The starting design is a nanobody modelled against a largely helical face of a DUF1476 domain-containing protein from Alphaproteobacteria.

Target sequence: MTTFDDRKNAFEKKYAHDEEMLFKAVARRNRLVGLWAAELLGKSGSEADAYAKEIVLADLKLPGPDDVIERLEADLGARADAATIRAKLDELLPVAKAQLIAELDDQEG

Starting nanobody: EVQLVESGGGLVKPGGSLRLSCAASGFTSDNPIMAWFRQAPGKEREFVSAIILEDIILYADSVKGRFTISRDNAKNSLYLQMNSLRAEDTAVYYCAALDYRNRRPKLNEESMYWGQGTLVTVSS

Computed backbone of the complex, before any changes:
């Protein structure tokens, strides 16, 4: 069993230039930040899941490198500002990468 | 090399059904975005439906409740079940998959590999 830091580092060494895996990591990060934001909005269960999926979709819509941040700012209002949202995104990217590595290890038996 | 080959198009009466298939090759069986688009004569290509990360399913409002997208990763195939077809559904239907060479992929022409299309005609 690898540690969280070991899984994060393994992702970077193995998949740094694999754009499909990088896309999956970013999309997972966006789902995680959506769940965080849903909690601040008082959403739970299927409502939180639906909100998180909308955040993933926001990154896929028309141009704007900060579409996720803009969407979360609009939704969260005073609950979080852009600096807080960006910090959460930065925190969650290595979490998402570690989760993807853990899933690949489970699939390789 | 990435290839997407659509099939299942044809002529059908209003209210009828068709099932479109898209066979994919040249990328992993778990490409994180697979989608259907369509283009009616003289119109721009428009979004129909997508599966993102296997469990995020999106439909254009015009097809919700009538069309069902599905994916079979073992066969590396994407499907679109089209029910209650209407004349306005007449179009060339395109399968699309994430072009993983893009650093910032979007659901648009520049971020996707495209198939050649399959014609669906809904007419009396």
């Amino acid at each position: 069993m690898t540690t969280f830091d070991d899984r994060k580092n393994a992702f970077e060494k193995k998949y740094a230039h694999d754009e499909e895996m990088l896309f999956k990591a970013v999309a997972r990060r966006n789902r995680l930040v959506g769940l965080w934001a849903a909690e601040l909005l008082g959403k739970s269960g299927s409502e939180a899941d639906a909100y998180a999926k909308e955040i993933v979709l926001a990154d896929l819509k028309l141009p704007g490198p900060d579409d996720v941040i803009e969407r979360l700012e609009a939704d969260l209002g005073a609950r979080a500002d852009a600096a807080t949202i960006r910090a959460k995104l930065d925190e969650l990217l290595p979490v998402a990468k570690a989760q993807l590595i853990a899933e690949l290890d489970d699939q390789e038996g | 090399e990435v290839q997407l080959v659509e099939s299942g198009g044809g002529l059908v009466k209003p209210g009828g059904s068709l099932r479109l298939s898209c066979a994919a090759s040249g990328f992993t069986s778990d490409n994180p975005i697979m989608a259907w688009f369509r283009q009616a004569p003289g119109k721009e290509r428009e979004f129909v439906s997508a599966i993102i990360l296997e469990d995020i399913i999106l439909y254009a409002d015009s097809v919700k409740g009538r069309f069902t997208i599905s994916r079979d990763n073992a066969k590396n195939s994407l499907y679109l079940q089209m029910n209650s077809l209407r004349a306005e559904d007449t179009a060339v239907y395109y399968c699309a998959a994430l072009d993983y060479r893009n650093r910032r992929p979007k659901l648009n022409e520049e971020s996707m590999y495209w198939g050649q299309g399959t014609l669906v005609t809904v007419s009396s």

All structures and binding outcomes here are computed, and none has been measured. Residues are numbered sequentially along each chain, without an antibody scheme.

The binder's CDR1 loop lies over target E20, F23 and K24. CDR2 meets target A27, R31 and a patch running from K53 to L60, while CDR3 flanks target F23 and hydrogen-bonds to the target backbone at D59 and L60. Each variant is compared with the parent, the best design so far.

## P32→Y

Binder P32 rests against target E20, F23 and K24. Is there any binding benefit from P32→Y? None: it is a predicted liability. The variant cannot be placed reliably, perhaps because tyrosine is too bulky or the loop needs proline's rigidity.

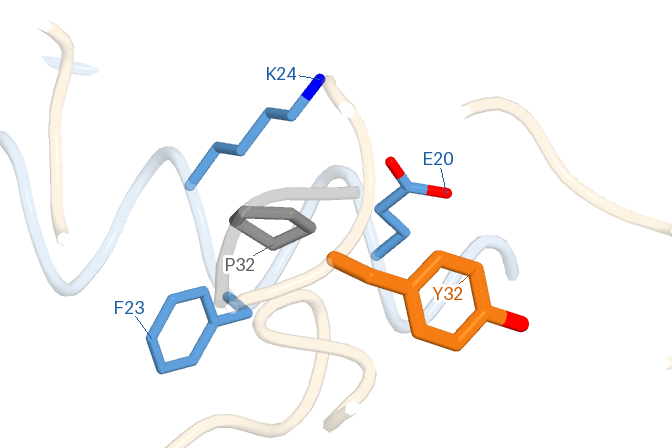
P32→Y laid onto the parent's pose, with the old side chain gray, the new one orange and target E20, F23 and K24 blue. Dashes in these pictures mark polar contacts in a single prediction; a bond that most other predictions lack is treated as absent in the text.

## L53→I

Binder L53 touches target A27. Is L53→I a gain-of-affinity substitution? Yes, predicted affinity improves, and this becomes the parent. The binder shifts: I53 and I33 meet target K24, N31 forms a backbone hydrogen bond with it, and framework F47 reaches target L57, while binder P32 loses its contacts. The gain may owe more to this repositioning than to isoleucine itself.

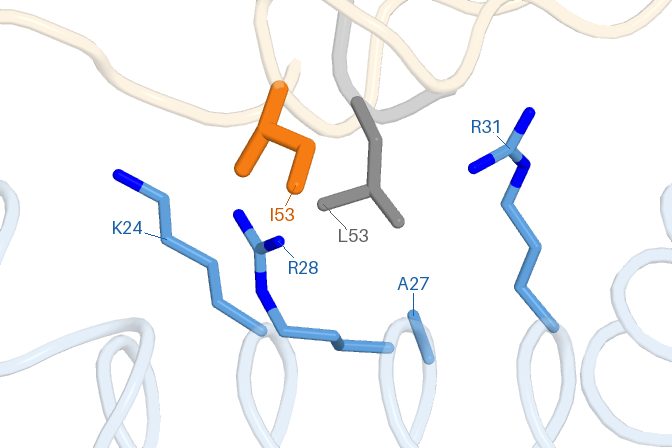
L53→I beside target K24, A27, R28 and R31.

## I52→V/P105→L

Binder I52 contacts target F23 and L60, while binder P105 grazes target E19 and F23. What would you expect I52→V/P105→L to do to binding? Probably weaken it. The leucine settles against target F23, but the shorter valine makes only glancing contacts. Looser packing may be responsible, though neither substitution is tried alone.

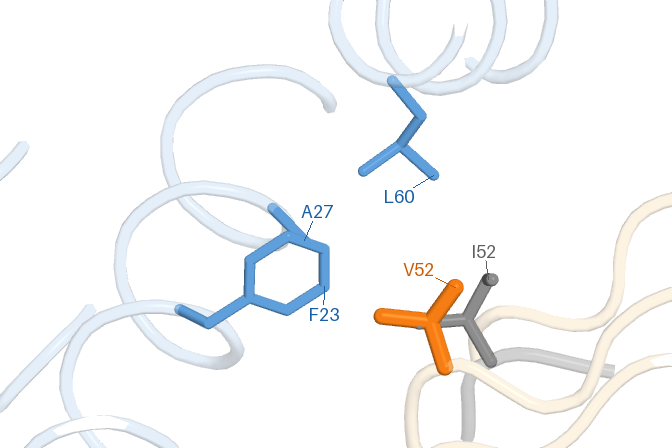
I52→V beside target F23, A27 and L60.

## L107→R

Binder L107 lies against target L60, and their backbones share a hydrogen bond. Does L107→R bring any benefit? None: it is a large predicted liability. No dependable pose emerges, and a charged side chain plausibly suits this nonpolar spot poorly.

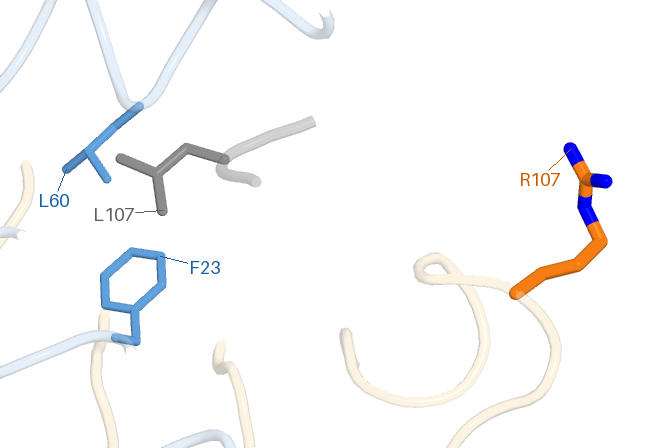
L107→R laid onto the parent's pose, near target F23 and L60.

## L58→V

Binder L58 spans target K53, V56 and L57. Does L58→V raise affinity? No, it reduces predicted affinity. Valine keeps only target L57, suggesting that leucine's extra length is needed to cover the patch.

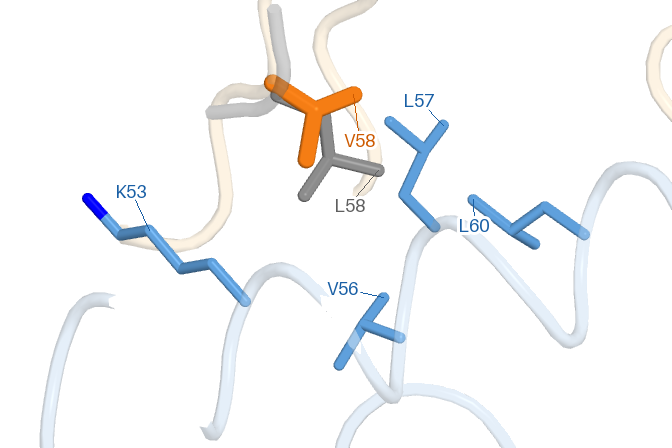
L58→V beside target K53, V56, L57 and L60.

## I33→V

Binder I33 sits against target F23 and K24. What should I33→V do to binding, if anything? Probably strengthen it, and the substitution is carried forward. Valine keeps target F23, and binder Y100 gains target A16. However, binder I56 loses target A27 and binder D55 nears the like-charged target E103, so the contacts do not clearly explain the gain.

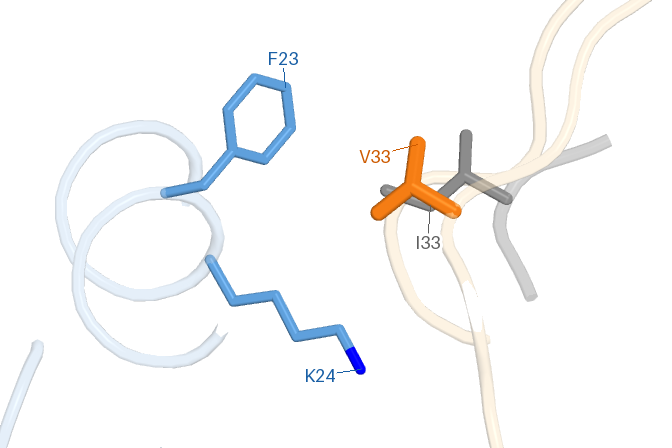
I33→V beside target F23 and K24.

## R101→Y

Binder R101 only brushes target Y15. Is anything gained from R101→Y? No benefit and no harm are predicted, so the parent stays. Tyrosine meets target E12 and A16, but these peripheral contacts seem to add little.

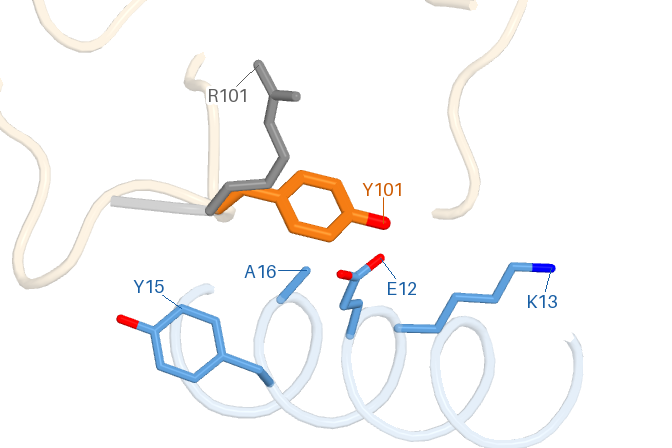
R101→Y beside target E12, K13, Y15 and A16.

## I56→L

Binder I56 leans on target R28 and R31. Is I56→L a gain-of-affinity substitution? No, computed affinity is about the same, and isoleucine stays. Leucine contacts target A27 and V56 instead, apparently an even trade.

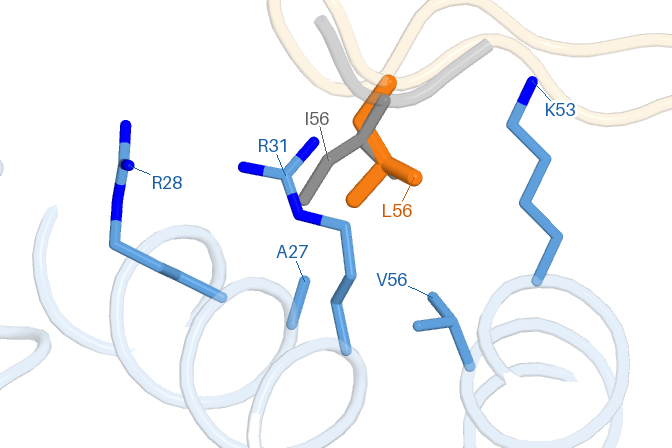
I56→L beside target A27, R28, R31, K53 and V56.

## S29→I/N31→S

Binder S29 hydrogen-bonds to target E20, and binder N31 has a backbone hydrogen bond with target K24. How would you expect S29→I/N31→S to affect binding? Probably weaken it greatly. Isoleucine, lacking a hydroxyl, finds no lasting contact, and the new serine only skims target E20. The pose shifts, and binder D55 loses a salt bridge to target R28. The combined polar losses may explain the drop.

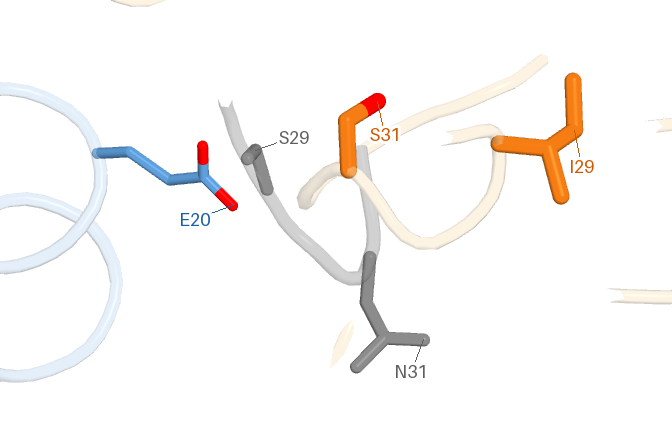
S29→I/N31→S near target E20, with the parent laid onto the new pose.

## I53→L/L107→F

Binder I53 touches target K24, and binder L107 holds target L60. Is there any binding benefit from I53→L/L107→F? Yes, a predicted benefit, and both enter the parent. The restored leucine contacts target K24 and R28. Phenylalanine keeps the backbone bond and covers target L57 as well as L60. Broader nonpolar coverage may help, but neither substitution can be credited alone.

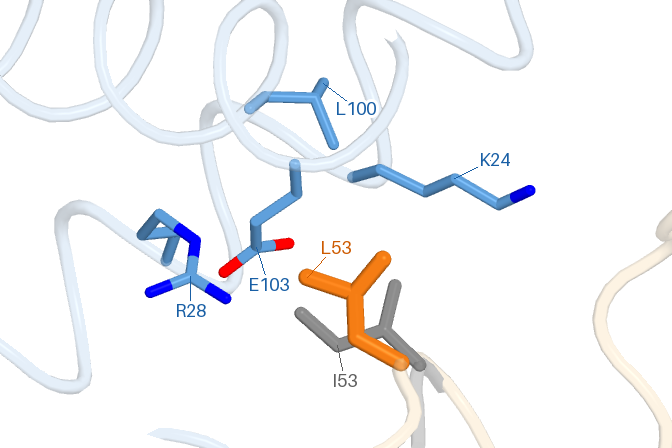
I53→L beside target K24, R28, L100 and E103.

## I52→W/L53→Y

Binder I52 meets target F23, and binder L53 meets target K24 and R28. Does I52→W/L53→Y improve affinity? No, modelled affinity falls sharply. Tryptophan reaches target F23, K24, A27 and V56, while tyrosine hardly engages. The bulky rings may displace the binder, which loses its hydrogen bond to target K24 and its salt bridge to target R28.

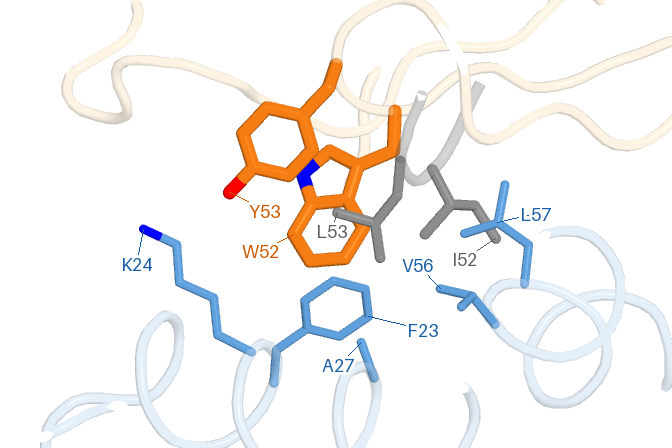
I52→W/L53→Y near target F23, K24, A27, V56 and L57, with the parent laid onto the new pose.

## D55→R/I56→K

Binder D55 pairs with target R28 near target E103, and binder I56 contacts target A27 and R31. What is D55→R/I56→K likely to do to binding? Probably weaken it severely. The pose becomes uncertain, plausibly because the new positive charges face the target's arginines.

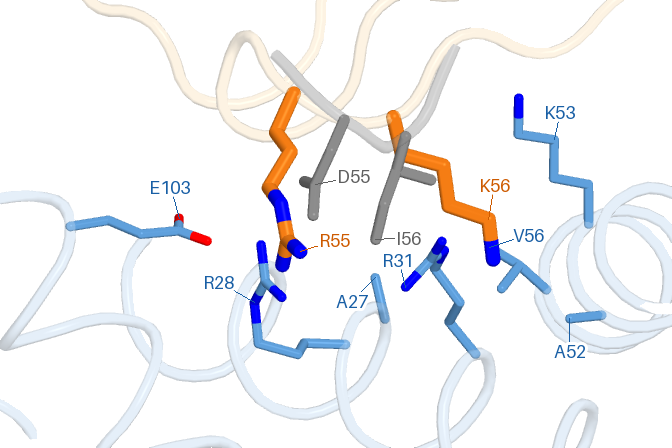
D55→R/I56→K laid onto the parent's pose, near target A27, R28, R31, K53 and E103.

## L58→V in the current parent

Binder L58 still spans target K53, V56 and L57. Does L58→V offer any benefit in this setting? None: it is again a predicted liability. Valine loses target V56, and the shifted binder gives up its polar links to target K24 and R28. Side-chain reach again appears to matter.

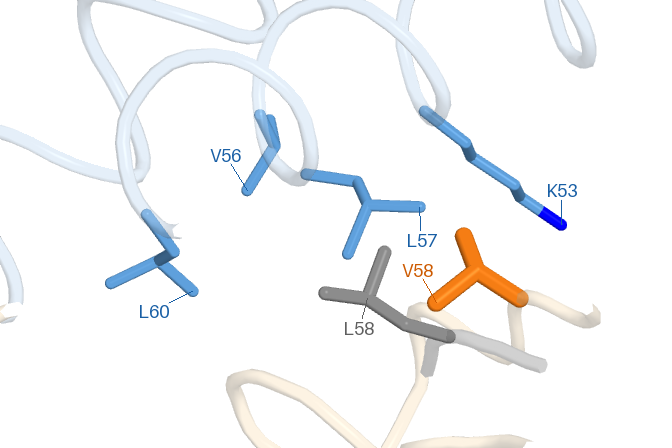
L58→V beside target K53, V56, L57 and L60.

## K106→R/F107→L

Binder K106 forms a salt bridge with target D59, touches target L60 and hydrogen-bonds to the target backbone at D59 and L62. Binder F107 covers target L57 and L60. Is K106→R/F107→L a gain in affinity? No, predicted affinity drops steeply. In a shifted pose, arginine bonds to the target backbone at D59 and K61 without the salt bridge, and leucine retains only its backbone bond. Either loss could contribute.

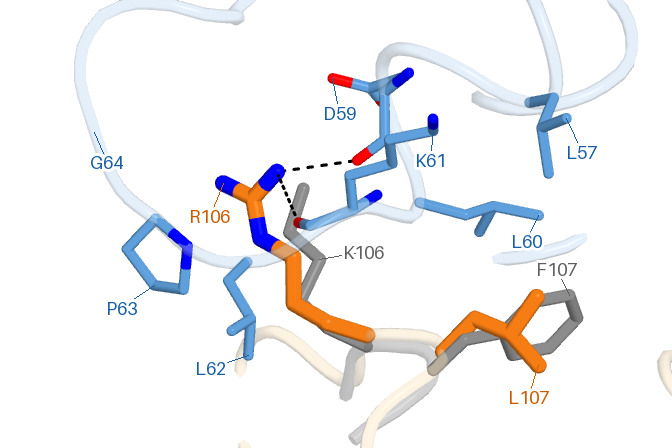
K106→R/F107→L beside target L57 and D59 through G64.

## D55→Q/Y100→H

Binder D55 pairs with target R28, and binder Y100 lies across target E19, E20 and F23. What would you expect of D55→Q/Y100→H? Probably much weaker binding. No reliable placement is found. Glutamine removes the charge and histidine offers a smaller ring, which may loosen two separate parts of the interface.

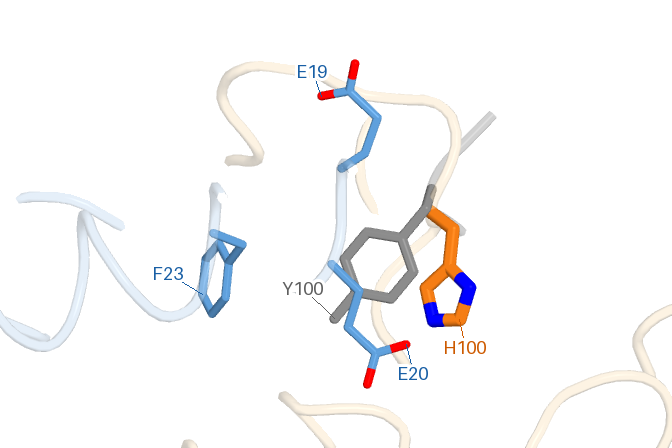
Y100→H beside target E19, E20 and F23.

## S29→R/L98→Y

Binder S29 bonds to target E20, and binder L98 touches target F23. Is there any benefit from S29→R/L98→Y? None: the pair is a major predicted liability. The pose is unresolved, so crowding by the larger side chains is only a guess.

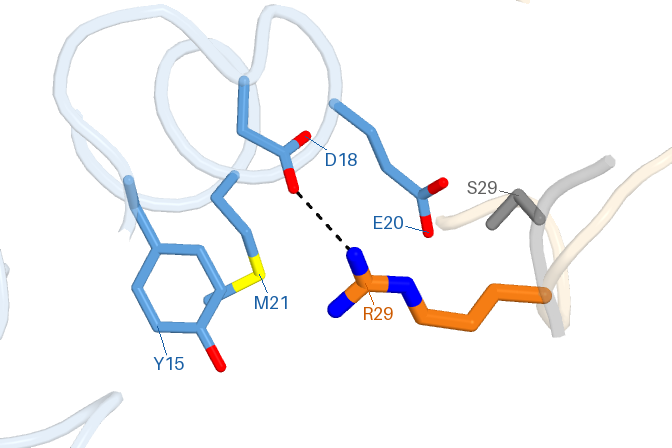
S29→R beside target Y15, D18, E20 and M21.

## I52→L/I56→A

Binder I52 contacts target F23, and binder I56 contacts target A27 and R31. Does I52→L/I56→A increase affinity? No, it greatly reduces computed affinity. Leucine meets target L60 instead, alanine holds no consistent contact, and binder L53 loses target R28. Thinner CDR2 packing is a likely cause.

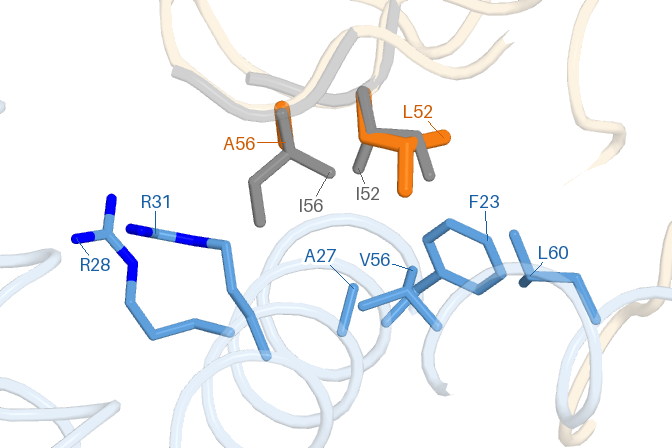
I52→L/I56→A beside target F23, A27, R28, R31, V56 and L60.

## N31→W/R103→N

Binder N31 has its backbone bond with target K24, while binder R103 just grazes target E19. What might N31→W/R103→N do to binding? Probably weaken it substantially. Neither new residue stays in contact, and the binder shifts, parting its F47 from target L57 and its D55 from target R28. The cost may lie in that wider rearrangement.

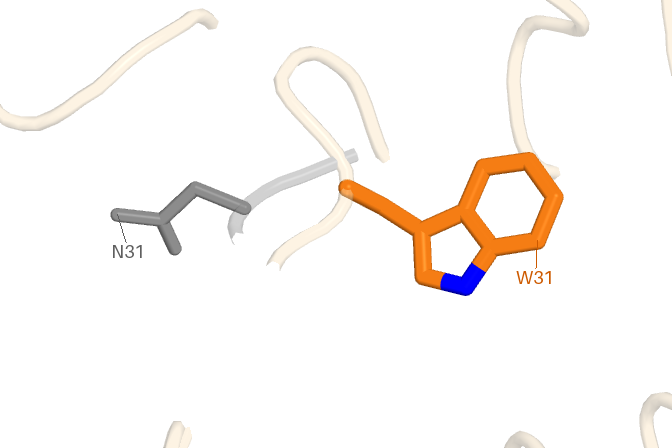
N31→W with the parent laid onto the new pose and no target residue close enough to draw.

## What this target wants

The best design is the I53→L/L107→F variant, whose predicted interface is confident and ranks far above the start. Since position 53 returns to leucine, its net substitutions are I33→V/L107→F.

Final nanobody: EVQLVESGGGLVKPGGSLRLSCAASGFTSDNPVMAWFRQAPGKEREFVSAIILEDIILYADSVKGRFTISRDNAKNSLYLQMNSLRAEDTAVYYCAALDYRNRRPKFNEESMYWGQGTLVTVSS

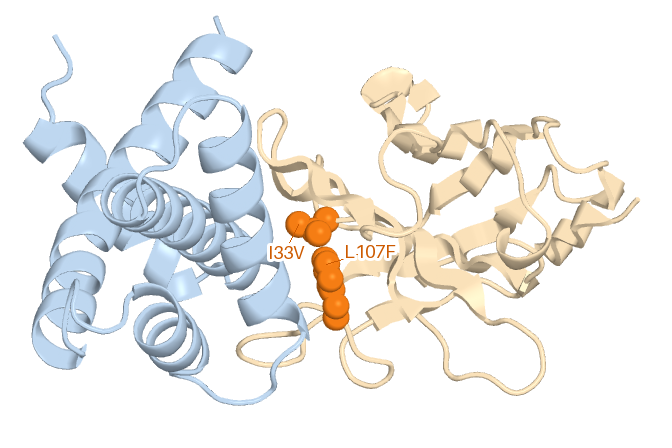
The final complex, with the target pale blue, the binder pale orange and the side chains that differ from the start as orange spheres.

The predictions favor nonpolar coverage of two patches. Target F23 is surrounded by binder V33, I52, L98 and Y100, with compact valine preferred to isoleucine at 33. The patch at target V56, L57 and L60 takes binder F47, a full-length leucine at 58 and a hydrophobic residue at 107, phenylalanine in the best design. Medium aliphatic side chains suit binder positions 53 and 56.

They also favor keeping the polar links: binder S29 to target E20, binder N31 to target K24, an acidic binder residue at 55 facing target R28, and binder K106 to target D59 and the neighboring backbone.

The predictions disfavor tyrosine at binder 32, valine at 58 and arginine at 107. On the less direct evidence of paired substitutions, they also argue against positive charges at 55 and 56, large rings at 52 and 53, and shorter side chains at 52 or 56. Extra contacts seem to offer little when they lie at the rim or come at the expense of the polar links.